The surface this binder covers on a heme oxygenase from Brucellaceae is built mostly from helices, with a short stretch of loop, and it mixes greasy side chains with charged ones. The 78-residue minibinder meets it with a pair of helices, a loop and a short third helix.

Target sequence: MTQHTVPQRRWDLKAATAPHHDRIDRLGSLYGMFDSLNAYRKYLKATWHSRLILETLLDESELKRIFSDWDKHKIQSDLQQDYADLSDGEELKRPELKFPVGTRVDLPAAIGTLYVLEGSALGATFLIQKTRLLGLGDEYGARHLAKQVGNLAGWKKTVSLLESVPLDKQDEKRCIEAAIYSFRTFEISYEKAFGEP

Starting binder: MSDDDDDDDDDDEELERLEREFMRAIQRAIDNGSNPDSEREIREAADRLLRFSQRSKRGRRNRRNWFMIDPFDLDDDE

Computed backbone of the complex, before any changes:
Amino acid sequence: MTQHTVPQRRWDLKAATAPHHDRIDRLGSLYGMFDSLNAYRKYLKATWHSRLILETLLDESELKRIFSDWDKHKIQSDLQQDYADLSDGEELKRPELKFPVGTRVDLPAAIGTLYVLEGSALGATFLIQKTRLLGLGDEYGARHLAKQVGNLAGWKKTVSLLESVPLDKQDEKRCIEAAIYSFRTFEISYEKAFGEP
Amino acid sequence: MSDDDDDDDDDDEELERLEREFMRAIQRAIDNGSNPDSEREIREAADRLLRFSQRSKRGRRNRRNWFMIDPFDLDDDE
């Protein structure tokens, strides 16, 4: 265990998730997720599914005790509205979420999950410009991105939270594992949505 | 041949410059608050990066989709 736990967490998270970060960027290019309305609609459905899973896990965690603004960072309902805009009002069918019996989302897992979700929120500053090429905007098709851009003012508090929570060595591993799980959730959702015949 | 090599080096430098400008615009918005000026600065930096990436051979091969920006990258300017 190092005496620089917070700086070590940053480097450990970055190192452990870098392959997943690269993979998701490559999937975006491979599938042309923002190149057409049809591809973008698949992106919306897959992103909604991932956010439903991960936001539900965070809702059932103690995250709200240390991050009072968490509800403002949820985008699953905005994703539903954006999907409806492009799908003649079709509602996304809520899947049955299966969590193992006795599943607990402890604080380390919440931190690792939040790291990934808030990293995707920063990406919204670029992705929203891509949606304008599709004719979409803050009130039609791109609400979820606009909400994430609007939350930038709170970024310093979010980074401070991610860095400040004391974790022992075992809990640092759980934080990393949760970050990897969160990336895998997105990767699997995108691969399923774009790999279907 | 030499012109093509020079163009590729210039494209790499320009891509890096545009990426830095985009990251700096985000950092300034975070530091100074989200407002119409900072939102415009981010939009303009993102537009420059997006257009360059679409027209450049180098940018097209290395098309970054920016789905995630590492939360800790914004304070590595030591």

Nothing here has been measured: the structures and every effect on binding come from a model. Each variant changes the working design, the best binder so far, and is compared with it.

Q: What does M68->A do in the binder's loop?

A: It comes out behind in the prediction. Alanine keeps methionine's backbone hydrogen bond to target H21 and still touches H21 and F183, but the neighboring I69 loses its backbone bond to target G119. The smaller side chain probably fills the site too poorly to steady the loop.

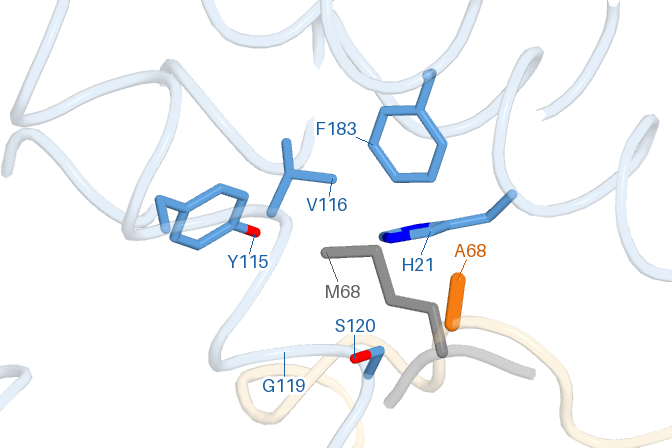
M68->A near target H21 and F183, with the old side chain gray, the new one orange and target residues blue. Throughout, dashed lines are the polar contacts of just the one model drawn; only those that persist from model to model count as bonds in the text.

Q: How about I26->Y/M68->I, in the first helix and the loop?

A: This variant falls far behind, and the model cannot place it with confidence. I26 only grazed target L122 and T125, while M68 lay against H21 and F183. A bulky tyrosine or a branched isoleucine could crowd its site, but their effects cannot be separated.

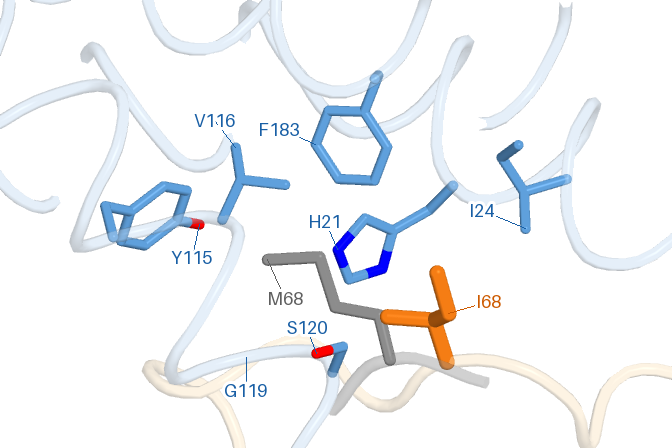
M68->I among target H21, V116 and F183.

Q: What happens with I69->A, in the loop?

A: The prediction puts it behind. Isoleucine rests on target L122 and G123 and makes a backbone hydrogen bond to G119. Alanine merely brushes them and loses the bond, suggesting that side-chain packing helps hold this backbone in place.

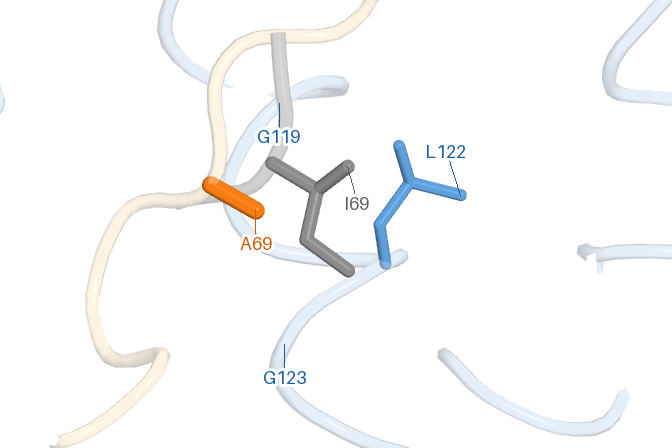
I69->A beside target G119, L122 and G123.

Q: And the loop pair R63->Y/W66->G?

A: It lands far behind, with no reliable modelled placement. R63 and W66 made backbone hydrogen bonds to target S29 and D25, respectively, and W66 leaned on target F126. Glycine removes that ring and may loosen the loop, though the tyrosine could also contribute.

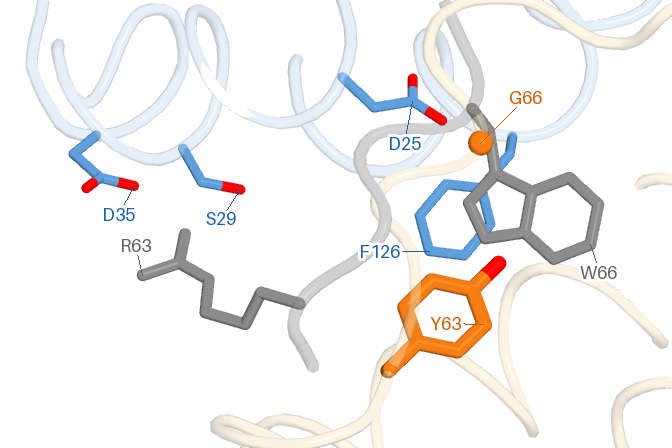
R63->Y/W66->G near target D25, S29 and F126.

Q: How does L49->Y fare in the second helix?

A: It trails in the prediction. Both residues touch target F126, but with tyrosine, binder L50 loses target L133 and binder L74 loses target L122. The different shape may shift the surrounding packing.

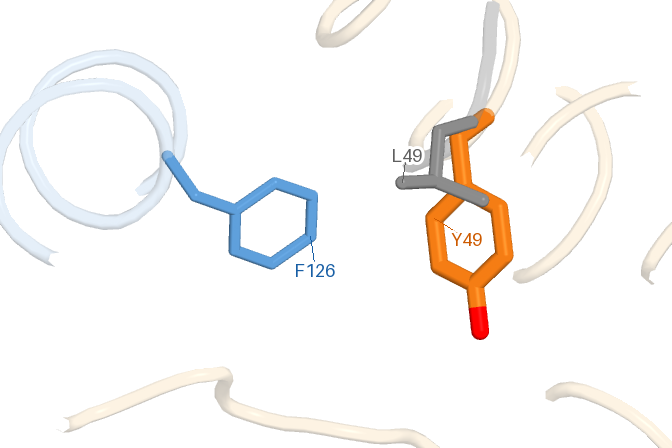
L49->Y next to target F126.

Q: What about F72->A, in the third helix?

A: It comes out ahead in the prediction and joins the working design. Phenylalanine contacted target R10, Y115, V159, L162 and E163, whereas alanine sits against R10, W11 and K14. Binder D70 gains a hydrogen bond to target H21, and binder P71 a backbone bond to R10, although binder R64 loses its salt bridge to target D25. Removing the ring plausibly lets the short helix settle more comfortably.

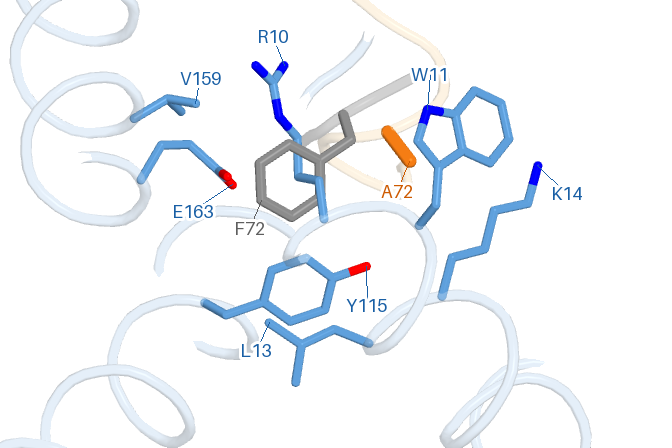
F72->A among target R10, W11, K14 and Y115.

Q: Where does W66->H leave the loop?

A: The variant is behind in the prediction. Histidine still touches target F126 and even adds a backbone hydrogen bond to target D25. The contacts don't explain the drop, though a smaller, more polar ring may cover F126 less well.

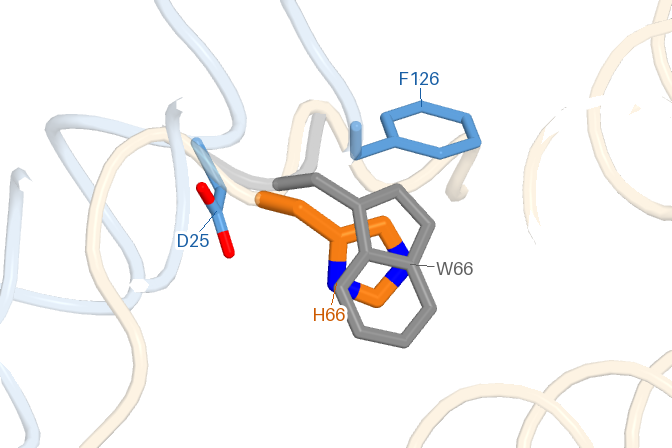
W66->H near target D25 and F126.

Q: What comes of L50->I/I69->M, in the second helix and the loop?

A: The model places the pair behind. Position 50 keeps target F126, Q129 and K130 but loses L133, while position 69 keeps G119 and L122 but loses G123. Both remain hydrophobic, so shape may be the issue at either site.

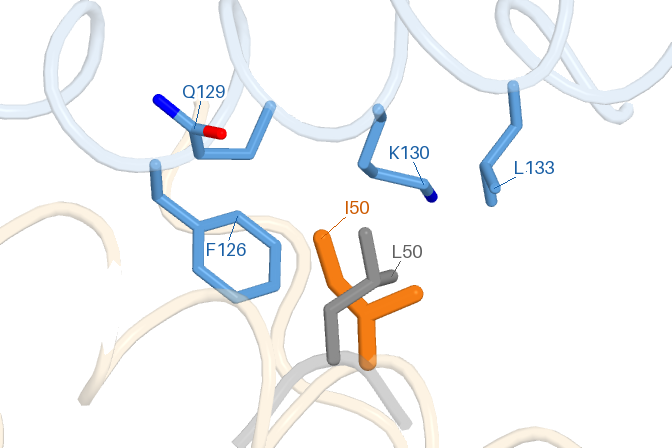
L50->I beside target F126, Q129, K130 and L133.

Q: How does F22->D/A46->S do, across the first two helices?

A: It drops far behind, and its modelled position is uncertain. F22 lay against target T125 and F126, and A46 also touched F126. Putting a charge and a hydroxyl beside that greasy ring is probably costly, though neither change is tested alone.

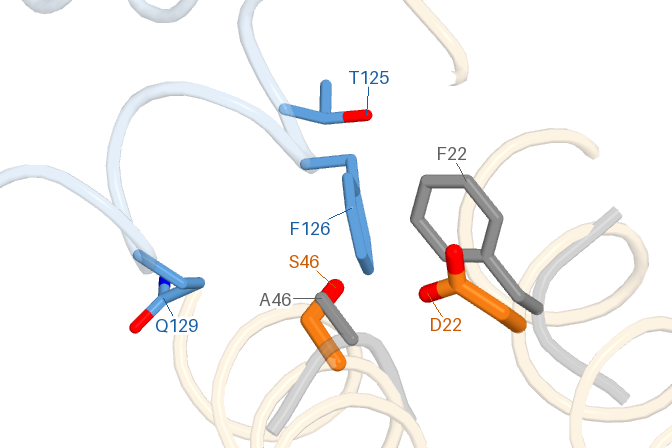
F22->D/A46->S near target T125 and F126.

Q: What follows from N65->Y/D70->I, both in the loop?

A: The prediction leaves it far behind. Tyrosine trades asparagine's hydrogen bond to target K130 for one to the backbone of target F34, with broader packing. Isoleucine stays against target K14 but loses aspartate's hydrogen bond to H21. Removing an acid from beside a lysine may outweigh the added packing, or the tyrosine itself may fit awkwardly.

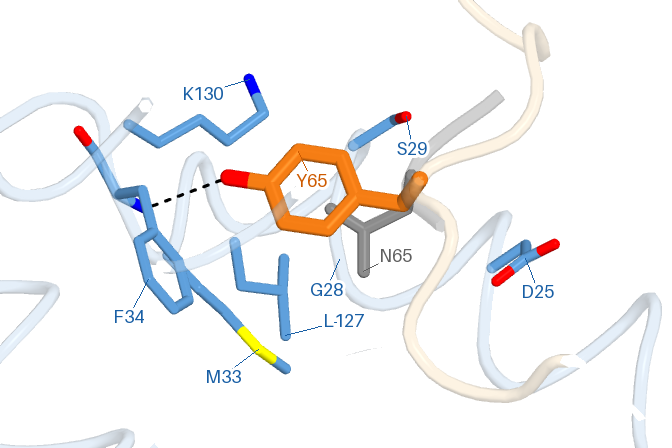
N65->Y among target D25, S29, F34 and K130.

Q: And F67->L/P71->D, in the loop and third helix?

A: This pair ends up far behind in the prediction. Leucine keeps target I24 but swaps Y190 for M33 and Y43. Aspartate forms a salt bridge with target R10, yet gives up proline's backbone bond to R10 and its packing on Y115. The new charge pair apparently cannot make up for losing one or both rings.

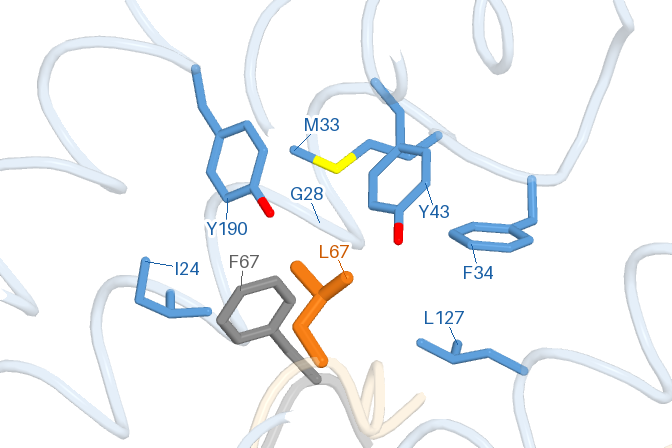
F67->L among target I24, M33, Y43 and Y190.

Q: What is the effect of D31->E/I69->L, in the first helix and the loop?

A: Far behind is where the model puts it. D31's salt bridge to target K156 disappears, and the longer glutamate finds no stable partner. Leucine, like methionine earlier, keeps target G119 and L122 but loses G123. Either loss could matter.

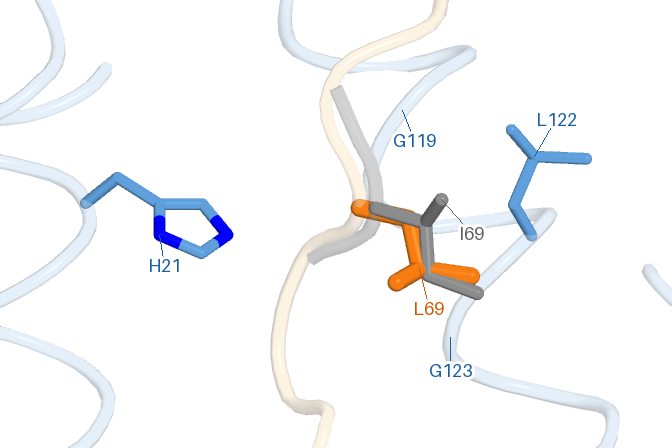
I69->L beside target G119, L122 and G123.

Q: How does the loop pair N65->Q/M68->F fare?

A: It moves ahead in the prediction, and both changes join F72->A in the working design. Glutamine gives up the hydrogen bond to target K130, gaining a backbone bond to D25 and contact with S29. Phenylalanine touches the same target residues as methionine: H21, V116, G119, S120 and F183. A flat ring may fill that site better, but the credit belongs to the pair.

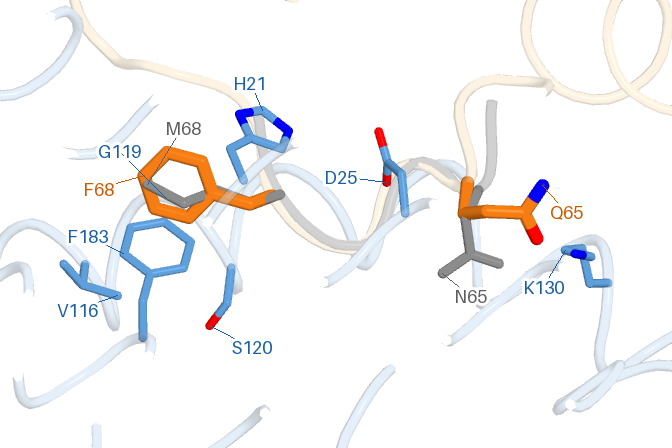
N65->Q/M68->F near target H21, D25 and F183.

Q: What about L49->I/R64->L, in the second helix and the loop?

A: It slips far behind in the prediction. Position 49 still touches target F126, and position 64 only skims the target before and after. Binder L50 loses target L133, as it did with L49->Y, and binder I42 loses target T125. That hints at a shifted second helix, but hardly explains so large a drop.

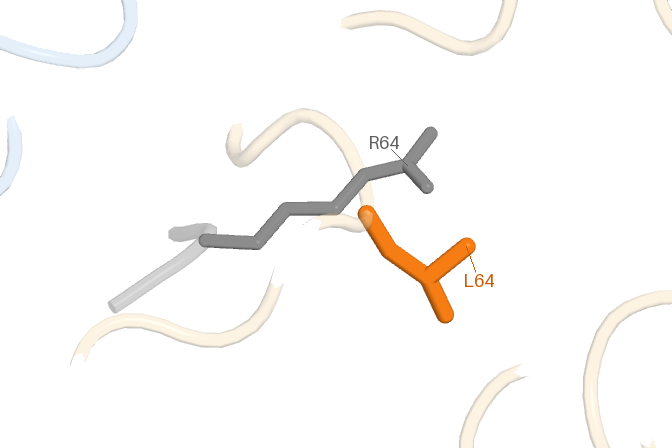
R64->L, with the old binder laid onto the new pose and no target residue close enough to draw.

Q: What does F22->L/I42->V do in the first two helices?

A: It comes out behind in the prediction. Leucine keeps target F126 but loses T125, which valine still touches and binder I26 now reaches. Both new side chains are smaller, so they may pack this patch more loosely.

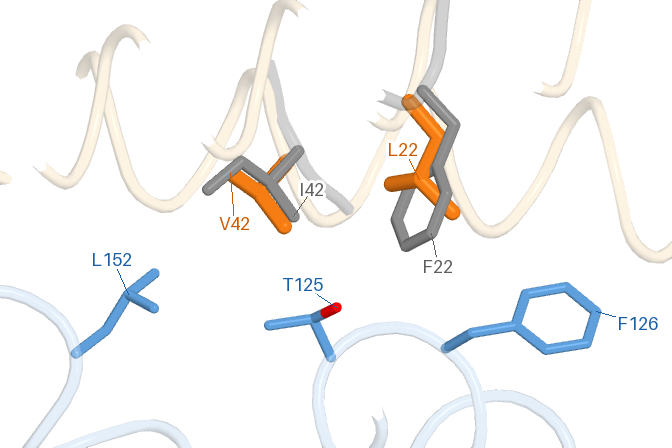
F22->L/I42->V near target T125 and F126.

The best design overall carries N65->Q/M68->F/F72->A. It is far ahead of the start in the prediction, with a confidently modelled interface.

Final binder: MSDDDDDDDDDDEELERLEREFMRAIQRAIDNGSNPDSEREIREAADRLLRFSQRSKRGRRNRRQWFFIDPADLDDDE

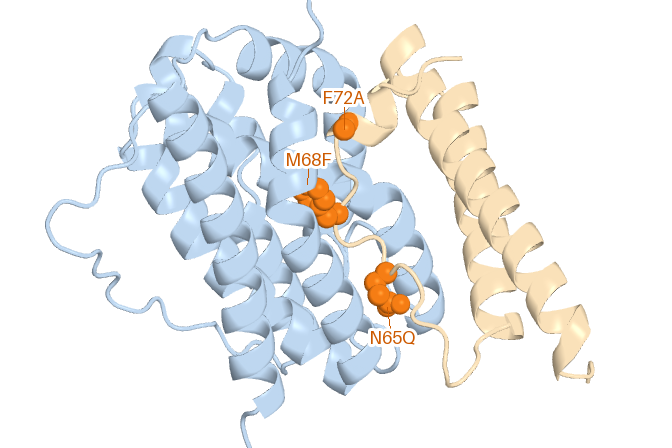
The final complex, with the target pale blue, the binder pale orange and side chains that differ from the start as orange spheres.

The predictions favor a hydrophobic cluster of binder F22, A46, L49, L50 and W66 around target F126. In the loop, they favor aromatic rings at 67, against target I24, and at 68, against H21 and F183, with glutamine at 65 beside target D25. Isoleucine at 69 suits the stretch from target G119 to G123. The short helix does best with proline at 71, against target Y115 and W155, and a small alanine at 72. Binder acids D31, D70 and D73 sit by target lysines K156 and K14.

The predictions argue against shrinking 66, 68 or 69, putting tyrosine at 49, or restoring the ring at 72. Paired changes also caution against polar groups at 22 and 46, and against assuming that similar side chains, such as leucine and isoleucine, are interchangeable here.